# Editing a minibinder against a tail assembly-like protein

A tyrosine on a helix of the target, a tail assembly-like protein, is the landmark of this binding site. Threonine, serine and methionine lie along the same helix, and nearby strands offer valine and isoleucine. A 64-residue minibinder addresses this surface with two helices.

Target sequence: MNIEINGTTYELRLGFRFSKALDKVYKMEQDVGGGQKVEIGMGVTLLYSYLSMGNFEAVVNFYTAGLLHHKKRPTEDEIIEAVENIAAEKGITEVAEECIEGLRESGFYRQLLTQIEEAEGTKAKKN

Starting binder: MTPEERKLKLKALPLIYQRLAGEIREGHEAYEREHGKSAAAEARYQKNLRTLRRHFKVLEKQIQ

Computed backbone of the complex, before any changes:
Amino acid sequence: MNIEINGTTYELRLGFRFSKALDKVYKMEQDVGGGQKVEIGMGVTLLYSYLSMGNFEAVVNFYTAGLLHHKKRPTEDEIIEAVENIAAEKGITEVAEECIEGLRESGFYRQLLTQIEEAEGTKAKKN
Amino acid sequence: MTPEERKLKLKALPLIYQRLAGEIREGHEAYEREHGKSAAAEARYQKNLRTLRRHFKVLEKQIQ
């Protein structure tokens, strides 16, 4: 999966570096009663959910995290501008769906979903 | 992670799930108000809810 920014084509890498970066961006705090609060890093889960809503910031975060392996890479402002231009042509929903498709095709994401195959087919785990 | 942290995180997951599922539903309802109902949009919405549930099962297993 690629993006062109200022005439340069960058390849995305949607692996463990991508996933770790998203865990830092996407944390959810939850009040669980009695004034107790819990924070959970939810990286790819929150990214997917916000992409499914056509969220512009999620598209920017997808590309920003996907480009982290490049030694010389676009700035966040350059990424924002590139996403704005693509969204002006296609609409933000279509751009976000392209990000979801790229995620679904990645080896990392497919491996993640293989882990849940038992959970979905589920027999309740006994001790 | 401590056993107490694990217990609190497992308590939090269903609450976080409900917040996100609610946001996805609200986004789908807003889409329908703007573009009308369609079988394609309904299928996409249901797929996104199933995917959210799958992600939360992974999170739960990882915390346990």

All structures and outcomes here are computed predictions, not binding measurements. Each mutant is made from the parent, the best binder so far, and compared with it.

1. L15A+R54Y changes a leucine resting on target Q30 and an arginine resting on target L113. Swapping in the pair is predicted to leave a weaker binder. No reliable docked structure emerges, so the new contacts are unknown. Lost packing at position 15 or an awkward ring at 54 could be responsible.

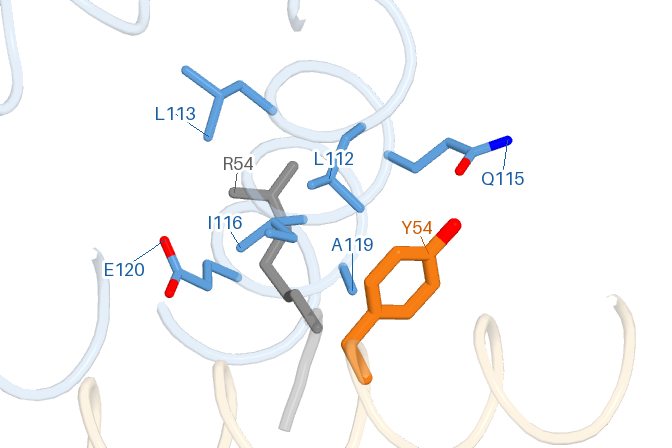
R54Y near target L113, I116 and E120, with the old side chain gray, the new one orange and target residues blue. Throughout, dashed lines are the polar contacts of just the one model drawn; the discussion ignores those that don't recur across predictions.

2. A12S+F56Y adds hydroxyls to an alanine against target Q30 and a phenylalanine against target M42 and T45. When the pair is modeled, the complex is greatly destabilized, and the binder's placement becomes uncertain. Burying a hydroxyl without a hydrogen-bond partner is costly, and either site might pay that price.

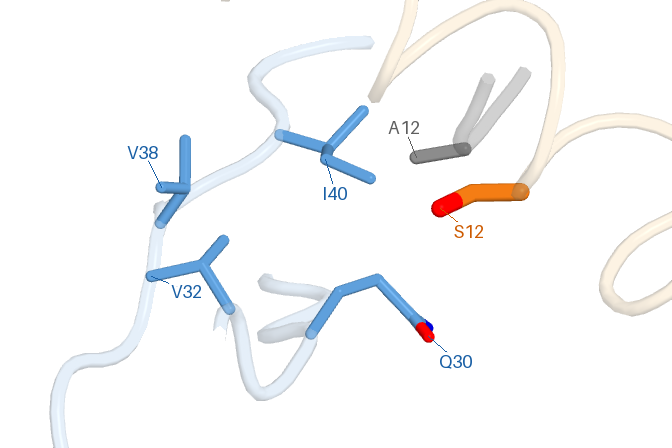
A12S near target Q30, V32, V38 and I40.

3. K11F+K47E+K57W replaces three lysines, which respectively touch target V32, lie against the like-charged target R104, and graze target I116 and E120. For this mutant, predicted affinity declines. F11 keeps the valine contact and W57 meets target I116, but E47 hardly reaches the arginine, and binder R54 loses target L113. Removing a charge repulsion apparently does not offset the other changes.

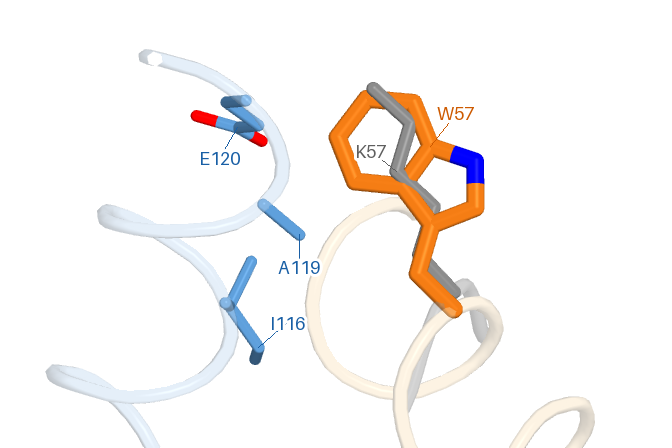
K57W near target I116, A119 and E120.

4. T51S removes a methyl group from the threonine lying against the landmark tyrosine, target Y48. Binding probably deteriorates, according to the prediction. The complex is too uncertain to show contacts, but since serine keeps the hydroxyl, the missing methyl is the likely cause.

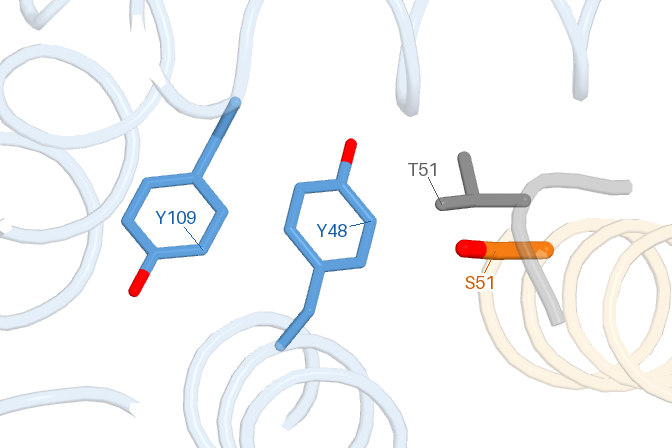
T51S near target Y48 and Y109.

5. L59R replaces a leucine that leans on target T45. Adding this edit is expected to make binding weaker, so the starting design remains the parent. No dependable arrangement is found. A charged side chain plausibly suits this spot, near target I40 and M42, less well than a hydrocarbon does.

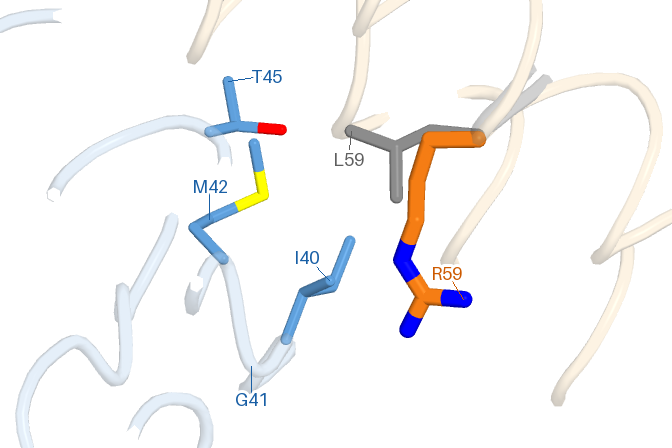
L59R near target I40, M42 and T45.

6. L52I+R54K+K57V alters the second helix, where L52 grazes target T45 and S49, R54 rests on target L113, and K57 brushes target I116 and E120. Swapping in all three is predicted to give a stronger binder, which becomes the parent. I52 contacts target Y48 and S49, K54 meets target I116, and V57 has no steady partner. Binder I24 gains target M53, binder N48 gains target Y48, and binder L20 trades target M28 for S49. A closer fit along the target helix may explain the gain, though no single edit can be credited.

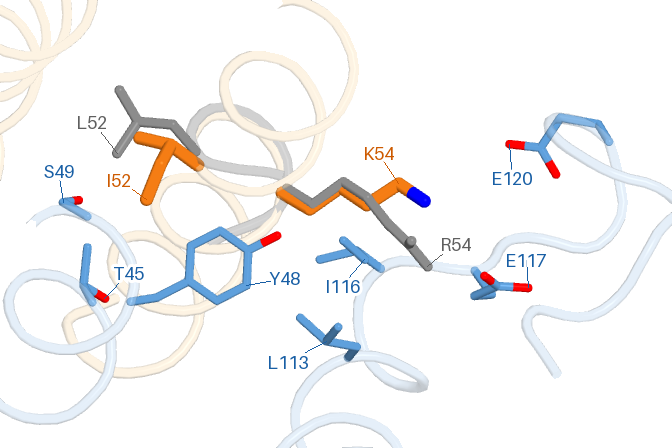
R54K and L52I near target Y48, S49, L113 and I116.

7. L13F enlarges a first-helix leucine that touches target I40. When it is modeled, the complex is strongly destabilized. F13 keeps that contact, but binder I16 loses target M42, binder L20 moves from target S49 back to M28, and binder N48 loses a hydrogen bond to target Y48. The rigid ring seems to disturb packing well beyond its own site.

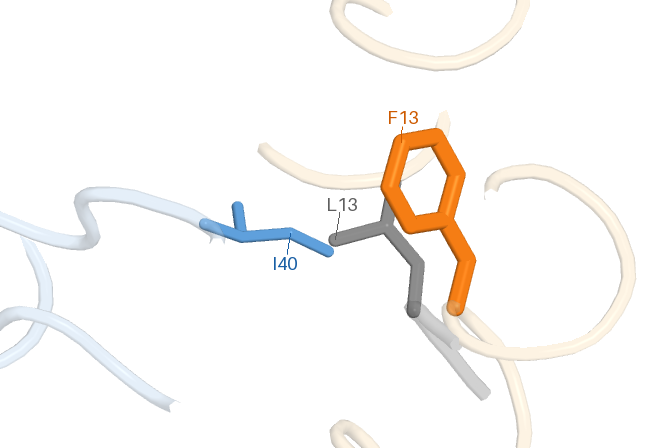
L13F beside target I40.

8. E4I+K61R+Q62E changes residues near the binder's ends: E4 has no steady partner, K61 skims target I116, and Q62 skims target L112. For this mutant, computed affinity declines. I4 and E62 make no lasting contact, R61 only brushes target A119, and binder L59 gains target M42. These contacts do not explain the decline.

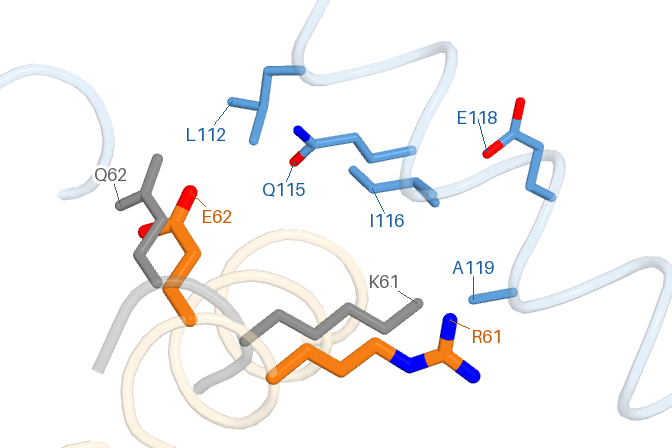
K61R and Q62E near target L112, I116 and A119.

9. H55V replaces a histidine that sits against target V44, T45, Y48 and Y109 and hydrogen-bonds to the T45 and Y109 of that group. Predicted binding improves greatly, and this mutant becomes the parent. V55 nestles against target T45, S49 and I116 as the binder shifts. Binder A12 gains target V38, binder L15 gains target V32, and binder K47 leaves the repulsive target R104 and hydrogen-bonds to the backbone of target S52. A compact nonpolar residue probably lets both helices seat better, outweighing the histidine's hydrogen bonds.

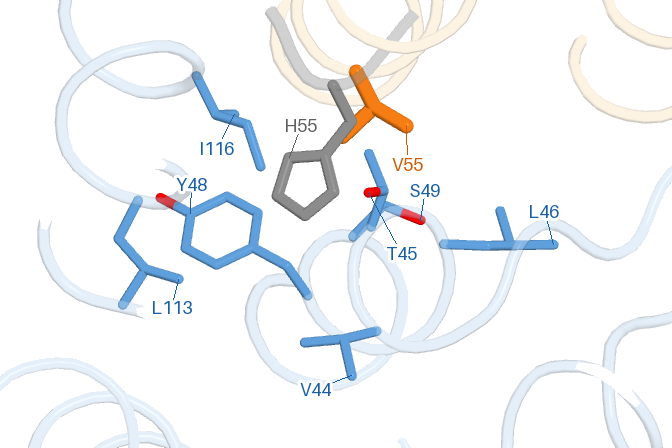
H55V near target T45, Y48, S49 and I116.

10. K9L+L15I changes a lysine on target I40 and a leucine spanning target Q30 and V32. Adding the pair is expected to make binding much weaker. L9 touches target V38 as well as I40, but I15 loses target V32, binder I16 loses target M42, and binder V55 loses target S49. Isoleucine's branch near the backbone may fit poorly, although K9L could equally contribute.

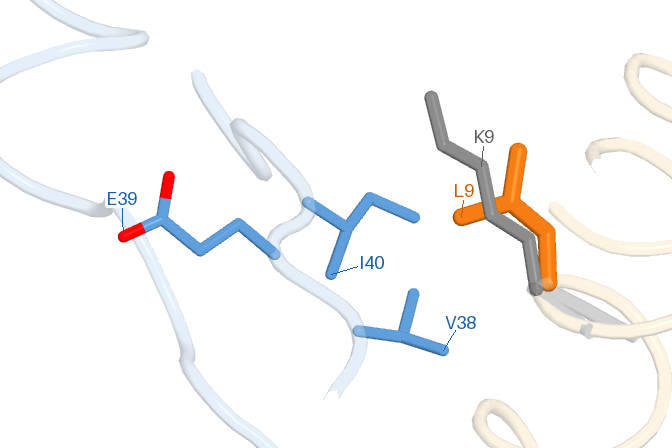
K9L near target V38, E39 and I40.

11. L8M puts a longer, flexible side chain in place of a leucine touching target V38. Swapping it in is predicted to leave an about equally good binder, and the parent is retained. M8 reaches target V32, Q36 and V38. Its wider reach may be offset by the cost of ordering a flexible chain.

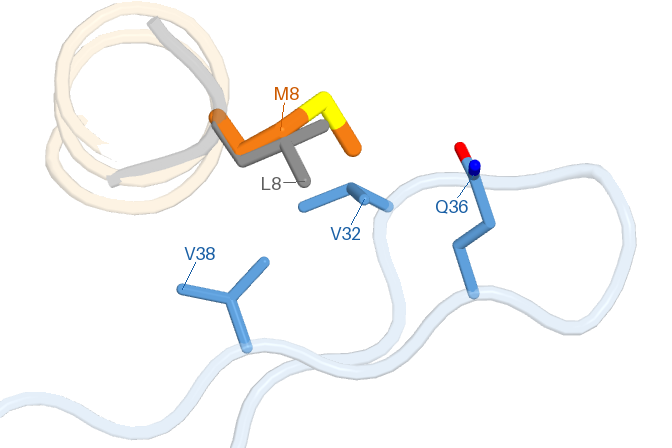
L8M near target V32, Q36 and V38.

12. K11Y replaces the lysine lying on target V32. When it is modeled, the stability of the complex is essentially unaffected, and the edit is not kept. Y11 covers the same valine, while binder L15 loses contact with it. The ring may simply substitute for packing already present.

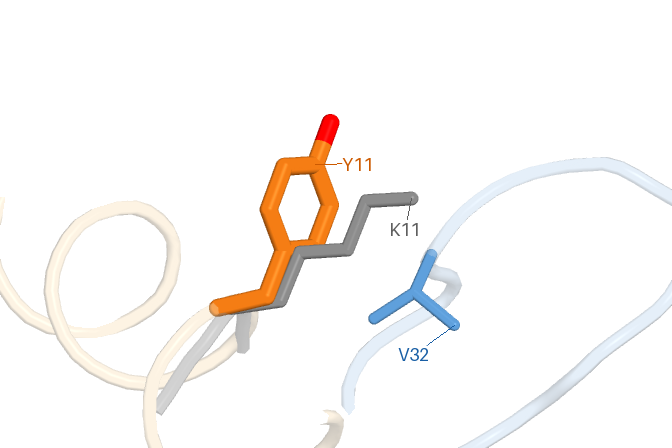
K11Y beside target V32.

13. Y17H+I52L changes a tyrosine with no steady target contact and an isoleucine that now only grazes target L46 and S49. For this mutant, predicted affinity improves, and it becomes the parent. H17 also lacks a steady partner, and the restored L52 just brushes target S49, so the contacts leave the gain unexplained. Isoleucine at 52 is evidently dispensable in this background.

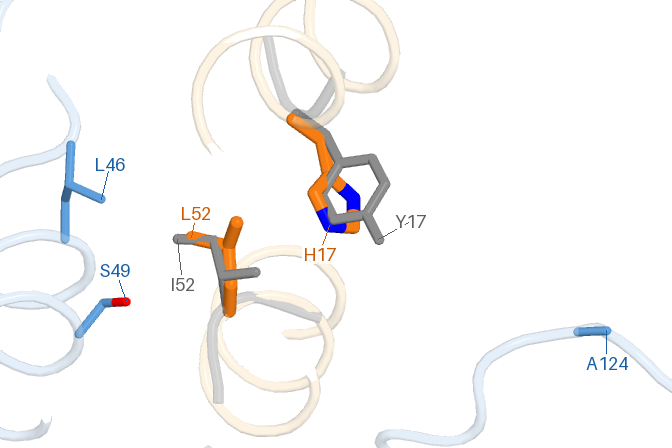
I52L and Y17H with target L46, S49 and A124.

14. P3D+T51V changes a proline away from the interface and the threonine on target Y48. Modeled binding persists about unchanged, and the parent stays. D3 makes no steady contact, while V51 touches target Y48 and S52. Together with T51S, this suggests that a branched, methyl-bearing shape matters more here than a hydroxyl.

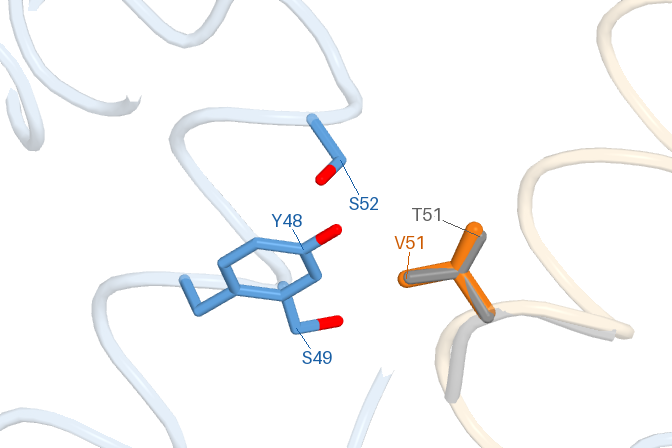
T51V near target Y48, S49 and S52.

15. V55W replaces the valine resting on target T45 and S49. Adding this edit is expected to make binding far weaker. W55 touches target V44, T45, Y48, L112, L113 and I116, but binder R50 and R53 both lose target G121, including a backbone hydrogen bond from the latter arginine. The ring probably acts as a wedge, consistent with valine also outperforming histidine.

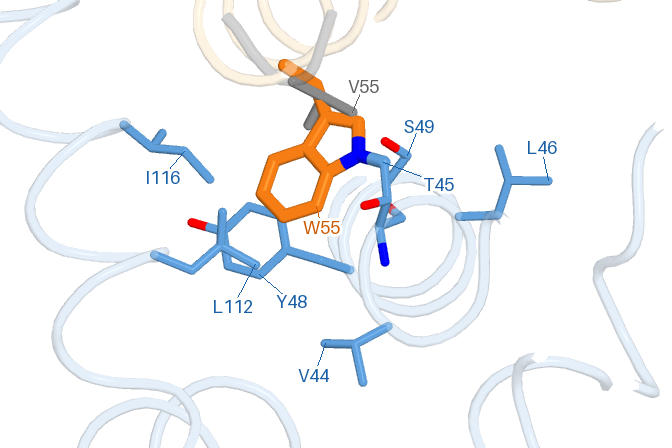
V55W near target V44, T45, Y48, L112 and I116.

16. R53K shortens an arginine that lies along target G121, T122 and K123 and hydrogen-bonds to the glycine's backbone. Swapping it in is predicted to leave a similarly good binder, and the parent is kept. K53 rests on target E120 instead. Binder R50 and K54 lose target G121, while binder V55 gains target I116, so the exchanges may roughly cancel.

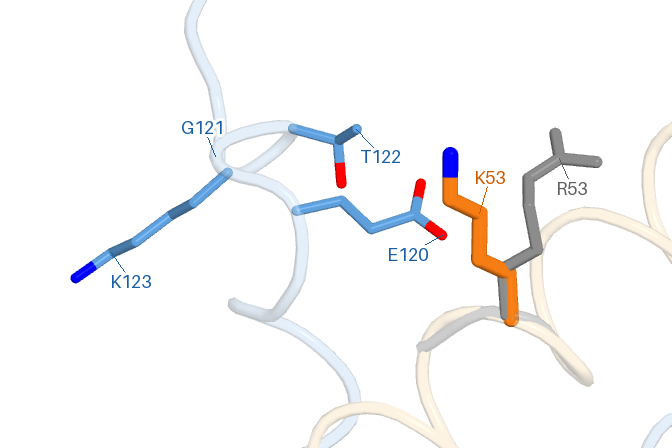
R53K near target E120, G121, T122 and K123.

The best design is mutant 13, which differs from the start by Y17H+R54K+H55V+K57V. It is predicted to bind far better, and its interface is modeled with confidence.

Final binder: MTPEERKLKLKALPLIHQRLAGEIREGHEAYEREHGKSAAAEARYQKNLRTLRKVFVVLEKQIQ

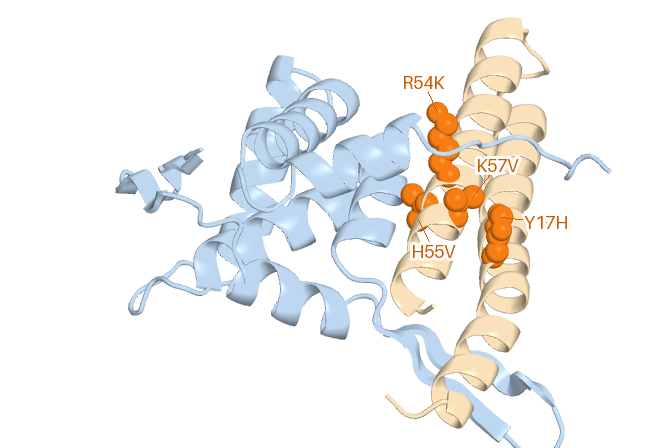
The final complex, with the target pale blue, the binder pale orange and side chains that differ from the start as orange spheres.

The predictions favor a first helix that covers the target's strands with mostly aliphatic side chains. Binder L8, A12, L13, L15 and I16 meet target Q30, V32, V38, I40 and M42, while binder R19 hydrogen-bonds to target E29 and Q30. Methionine is tolerated at binder position 8, and tyrosine at 11.

On the second helix, they favor compact, nonpolar valine at 55 above all, with threonine or valine at 51 against target Y48. Hydrophobic binder F56, V58 and L59 cover target M42, T45 and I116, and long basic residues at 53 and 54 reach the target's C-terminal loop. The predictions disfavor rings at binder positions 13 and 55, serine at 51 and arginine at 59. Added hydroxyls at 12 and 56 and replacements for L15 also warrant caution, although these appear only in paired edits.